# Design review: a minibinder against a VRR-NUC domain protein

Target, a VRR-NUC domain protein: MKESYIVKAILKHLKRVPGCFCWKEHGGMYGTAGIPDIIACIGGRFFAFEVKTERGRATKLQEATLRKILAAGGMASVVRSVADVQAVIEDALHRDKDCKGTIHKKEEIPDELDERI

Starting minibinder, 94 residues: GEEERKELEFGKEAIRNFNAFFEKFLELYKKAESEEYQEKLEEMAAVFFGIRLVGMLEGKEAGKKLAKKYAKEYDPNDEDYRELFEDADRVLNQ

## The site

In the starting design, binder helix 1 lay across a largely hydrophobic stretch of the target, from A71 and A72, past F46 and C41, to F21. Helix 2 covered target W23 and I35, with a salt bridge from binder E42 to target K15 at one end and binder L57 against target T65 and K68 at the other.

All structures and binding outcomes here are computational predictions, and none came from an assay. Each round applied one or more swaps to the parent, meaning the best design up to that point. Swaps always refer to binder residues.

## Around target F21 and W23

Round 1 examined L8F, L26I and Y29R, and predicted binding was essentially unaffected. On helix 1, F8 met target A71 as the leucine had, while I26 only grazed target G19 and F21. R29 kept the tyrosine's contact with target F21 and added a hydrogen bond to the backbone of target C20. The new bond came with no net benefit, and the parent was kept.

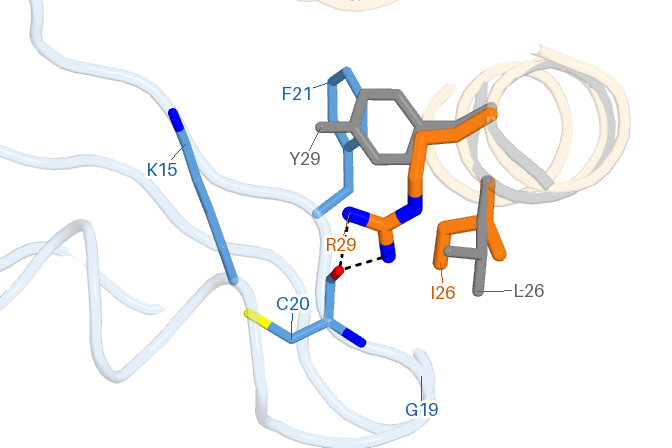
Y29R and L26I near target G19, C20 and F21, with old side chains in gray, new ones in orange and target residues in blue. Throughout, dashed lines are the polar contacts of just the one model drawn; the description keeps to bonds found in a majority of the models.

In round 2, predicted binding after F49S was better than that of the parent. The phenylalanine on helix 2 had simply rested against target W23. Serine kept that contact and hydrogen-bonded to both W23 and E25 of the target, which suggests that a small hydroxyl suited these polar groups better than a bulky ring did. Hydrogen bonds also appeared from binder N19 to the target F46 backbone and from binder E43 to target H26. F49S was carried forward.

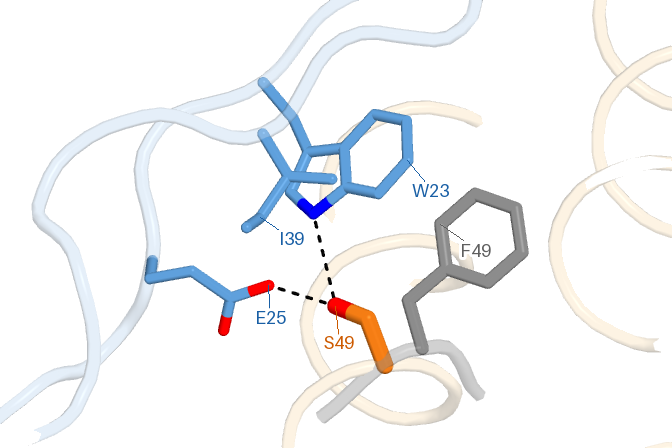
F49S beside target W23, E25 and I39.

## The target's Y30 loop and T65 helix

Round 3 tested V54M with A62Y, and the result was a large predicted loss relative to the parent. V54 on helix 2 had sat against target Y30, which A62 on helix 3 only brushed. The variant could not be placed reliably on the target, so its contacts were unknown. Crowding by the larger side chains was plausible, though neither swap was isolated. Both were dropped.

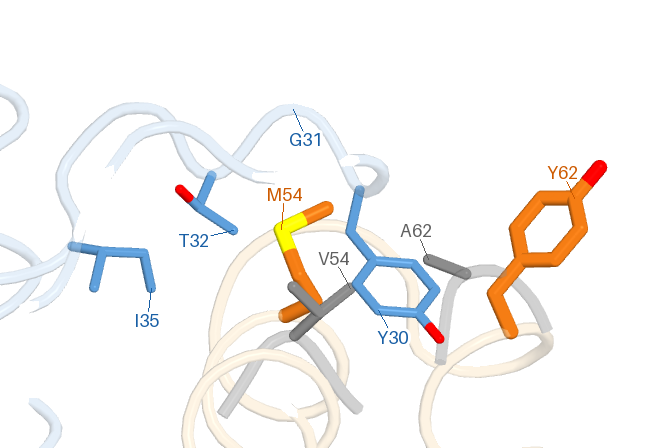
V54M and A62Y by target Y30, G31, T32 and I35.

Given F18I, F25A and L57V in round 4, predicted binding rose. Each smaller side chain kept a former partner: I18 touched target F46, A25 touched target F21, and V57 touched target T65. V57 no longer leaned on target K68, though its backbone hydrogen bond to that residue survived. Binder N19 gained contact with target C41 and F46, so less bulk may have let helix 1 settle more closely. No single swap could be credited, and all three entered the parent.

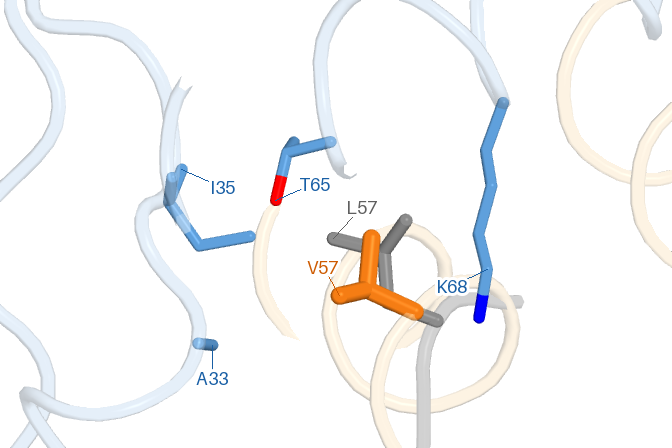
L57V among target A33, I35, T65 and K68.

Round 5 assessed E58Y with K69D; the binder was predicted to perform like the parent. Y58 lost the glutamate's hydrogen bond to target T32, kept the one to the target A33 backbone and reached target L61. D69 made firmer contact with target M29 than the lysine had. Gains and losses may have cancelled, and neither swap was retained.

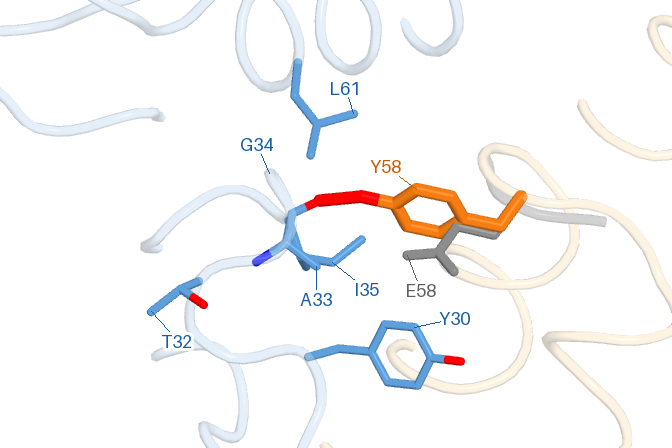
E58Y near target T32, A33 and L61.

With E58L alone, in round 6, the prediction was that binding would be compromised. Leucine still lay against target A33, but it could not replace the glutamate's hydrogen bonds to T32 and the A33 backbone. Since tyrosine had preserved one of these, position 58 appeared to need a polar group facing the loop. E58 stayed.

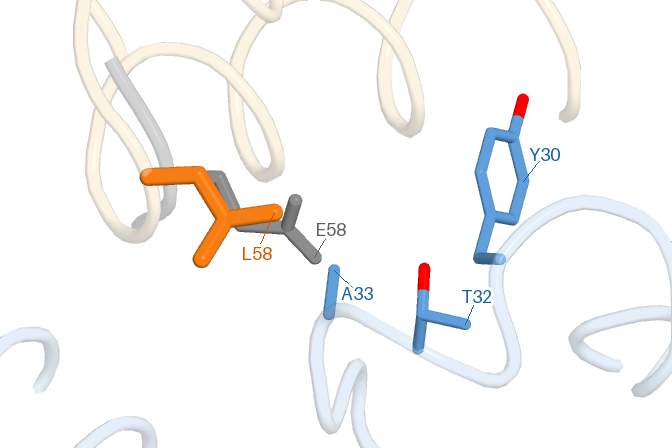
E58L beside target Y30, T32 and A33.

## The central strands and binder helix 3

Round 7 examined F22Y, A46W and K65Y, which together diminished predicted binding. Y22 kept the phenylalanine's contacts on the target's strands and added W23. W46 spread beyond target W23 to E25, H26, M29 and Y30 and hydrogen-bonded to E25, while position 65 had no consistent partner before or after. The broader footprint did not explain the loss, and the set was rejected.

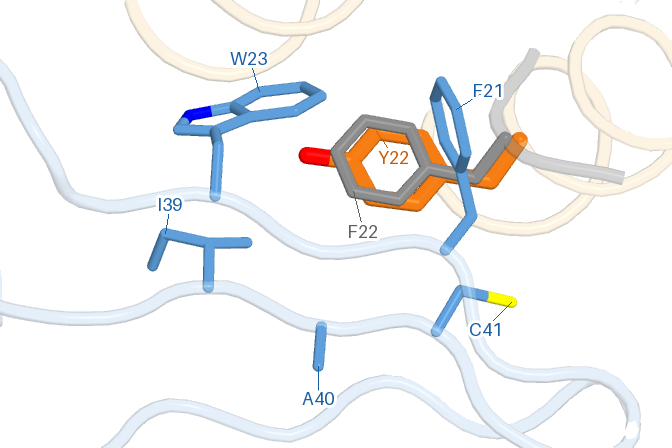
F22Y against target F21, W23, I39, A40 and C41.

In round 8, predicted binding after A62L was far worse than that of the parent. Neither side chain held a lasting contact with the target. Contacts shifted elsewhere, however, and the backbone hydrogen bond from binder V57 to target K68 disappeared. Extra bulk at position 62 may have disturbed how the binder's helices fitted together, a reading that also suited A62Y in round 3. Alanine was kept.

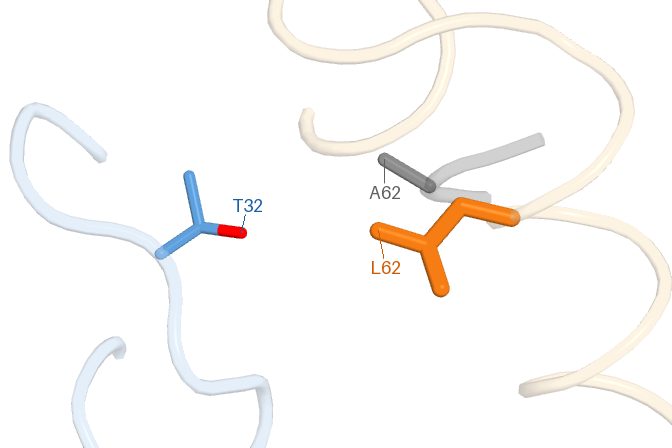
A62L shown with target T32.

## The edges of the interface

Round 9 tested K12R, and the result was a predicted loss relative to the parent. Arginine lay against target A72 just as lysine had, and carried the same charge. Binder L53 lost touch with target F46, but the local contacts offered no clear cause. The swap was not kept.

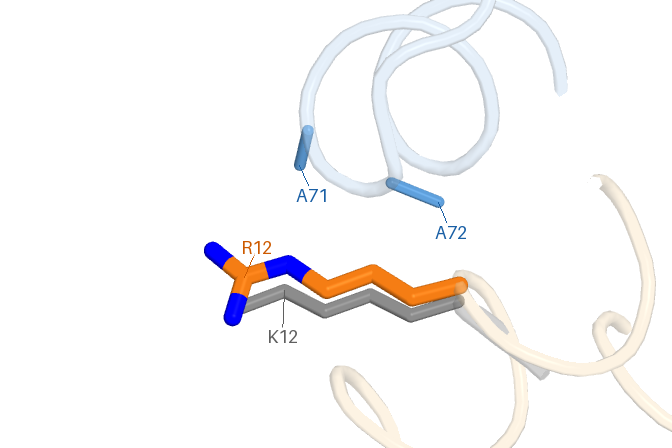
K12R next to target A71 and A72.

Given K65L in round 10, predicted binding dropped. Neither residue at this helix 3 position engaged the target consistently, so direct contacts could not account for it. Replacing a charge with a hydrophobic group may have been unfavorable for the binder itself. The parent stood.

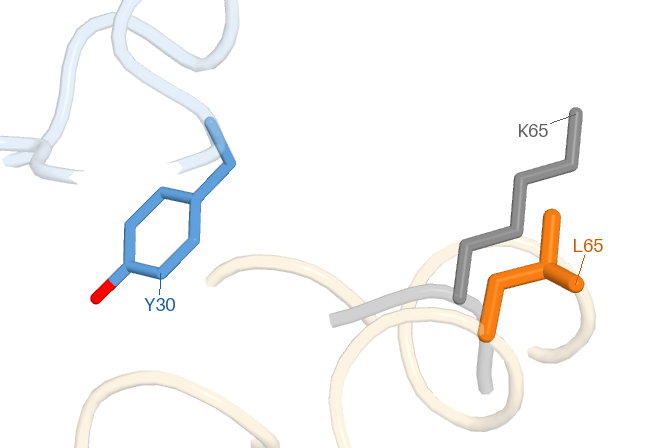
K65L shown with target Y30.

Round 11 assessed K12R with K65E; modelled binding matched the parent's. R12 again met target A72, E65 found no stable partner, and binder L66 moved from target Y30 to T32. Because K12R alone had lost ground, K65E appeared to offset it. This fitted a preference at position 65 for a charge of either sign over leucine or tyrosine. Neither swap went forward.

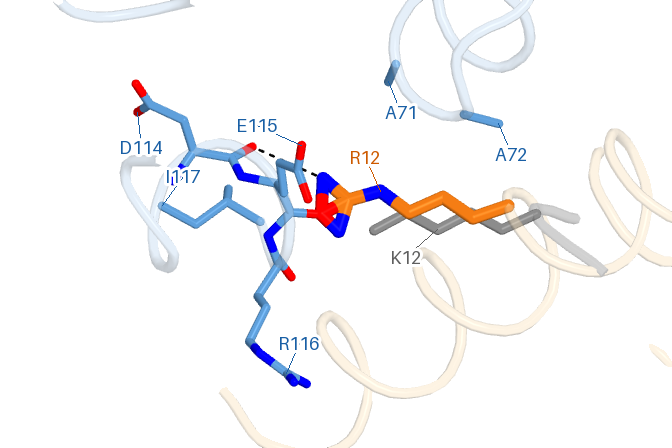
K12R with target A71, A72 and the stretch from D114 to I117.

## The surface around target I35 and M29

With L8M, L41Y and V57W, in round 12, binding was expected to be severely compromised. M8 lost the leucine's hold on target A71, and Y41 skimmed target F21 as lightly as L41 had. W57 extended across target I35, P36, T65 and K68, while binder L53 lost its contact with I35. The indole may have displaced that neighbor, though the loss could not be assigned to one swap. All were discarded.

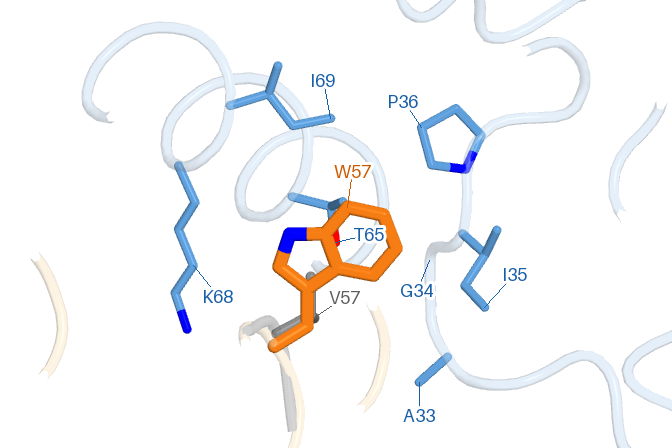
V57W among target I35, P36, T65 and K68.

Round 13 examined L66Y, which left predicted binding about the same. The side chain on helix 3 exchanged target Y30 for M29, while binder E23 lost a hydrogen bond to the target G44 backbone. The loop seemed able to accept either large side chain at position 66, and the parent was unchanged.

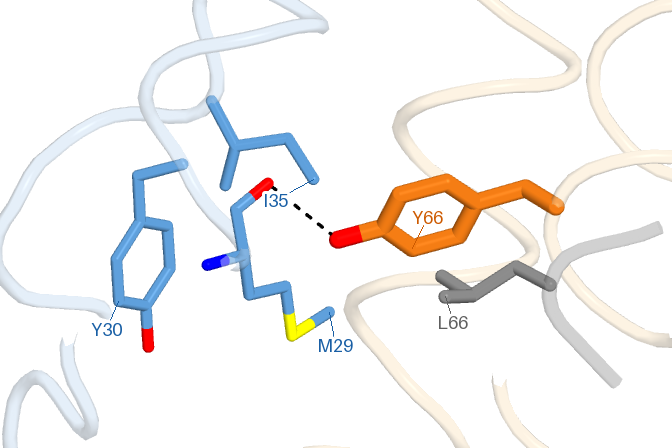
L66Y near target M29, Y30 and I35.

## The strand face around target C41

In round 14, predicted binding after F22L, A45K and M56L was far worse than that of the parent. Binder F22 had covered target F21, I39, A40 and C41, A45 had touched target F21, and M56 had rested on target I69. No dependable arrangement of the complex emerged for the variant. A long, charged lysine against an aromatic surface was one possible cause, but it was never tested alone. None of the swaps was retained.

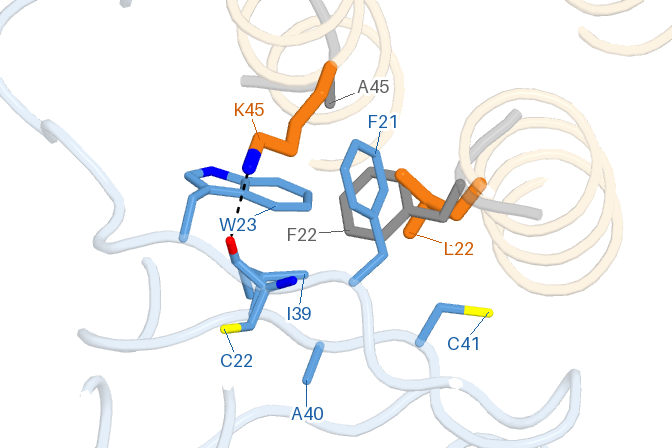
F22L and A45K by target F21, W23, I39 and C41.

Round 15 tested N19I, and the result was a predicted gain over the parent. The asparagine had touched target C41 and F46 and hydrogen-bonded to the backbone at G44 and F46. Isoleucine gave up those bonds and fitted against target C41, G44, R45 and F46. Burying an amide costs it its interactions with water, so a branched hydrophobic group may have been the better trade on this patch. N19I joined the parent.

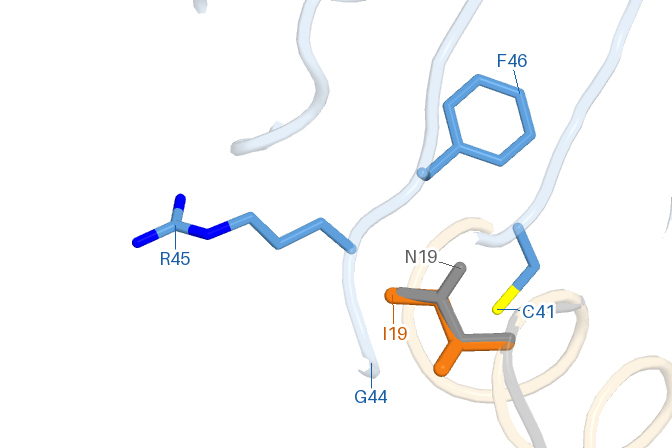
N19I against target C41, G44, R45 and F46.

Given F22A and V57L in round 16, predicted binding rose. A22 retained only target W23 and C41 from the ring's wider footprint. L57, the starting residue, gave up the valine's contact with target A33 and again lay against K68 as well as T65. Binder I15 now reached target I69, and binder I18 and A45 reached target W23, which suggested that the helices had reseated. The two swaps were not separated, and both were kept.

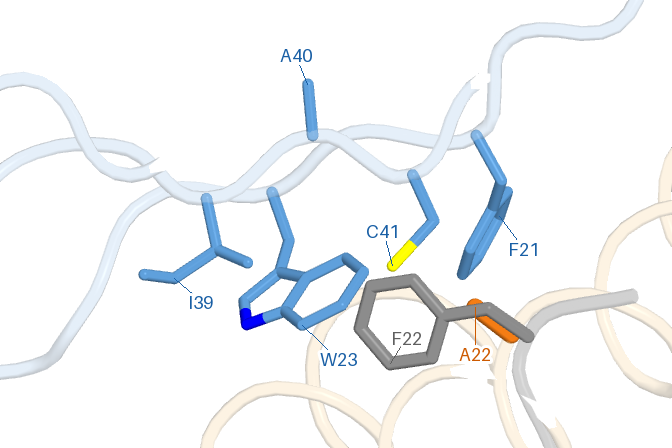
F22A facing target F21, W23, I39, A40 and C41.

## The whole interface

The round 16 design was the best overall. It differed from the start by F18I, N19I, F22A, F25A and F49S, was predicted to bind far better, and had a confidently modelled interface.

Final design: GEEERKELEFGKEAIRNIIAFAEKALELYKKAESEEYQEKLEEMAAVFSGIRLVGMLEGKEAGKKLAKKYAKEYDPNDEDYRELFEDADRVLNQ

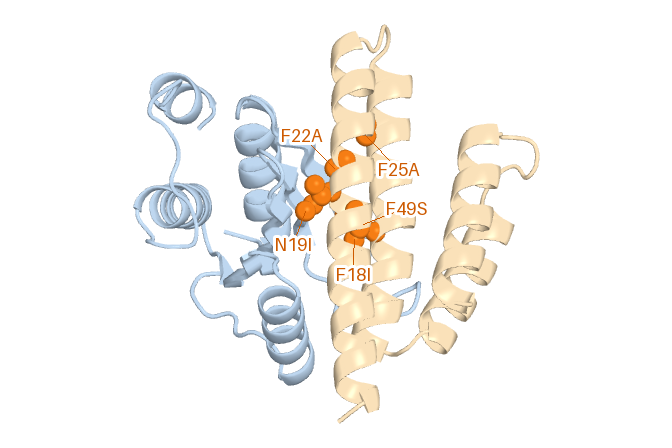
The final complex, with the target in pale blue, the binder in pale orange and side chains that differ from the start as orange spheres.

On helix 1, the predictions favored compact hydrophobic side chains: isoleucines at binder positions 15, 18 and 19 around target F46, and alanines at 22 and 25 facing target W23, C41 and F21. Of the swaps there, only N19I was tested alone. On helix 2, they favored a small hydrogen-bonding residue at 49 for target W23 and E25, and a polar group at 58 for the loop at target T32 and A33. Binder L53, V54, M56 and L57 supplied nonpolar contact with target I35 and the T65 helix, E42 paired with target K15, and helix 3 cradled target Y30 with L66, K69, Y70 and E73.

The predictions disfavored bulk at binder position 62, leucine at 58 or 65, and K12R on its own. Larger residues at 45, 46 and 54, and tryptophan at 57, appeared only in losing combinations, which made them suspect without isolating them. Overall, the predictions favored modest side chains matched to the local chemistry over large ones that merely touched more of the target.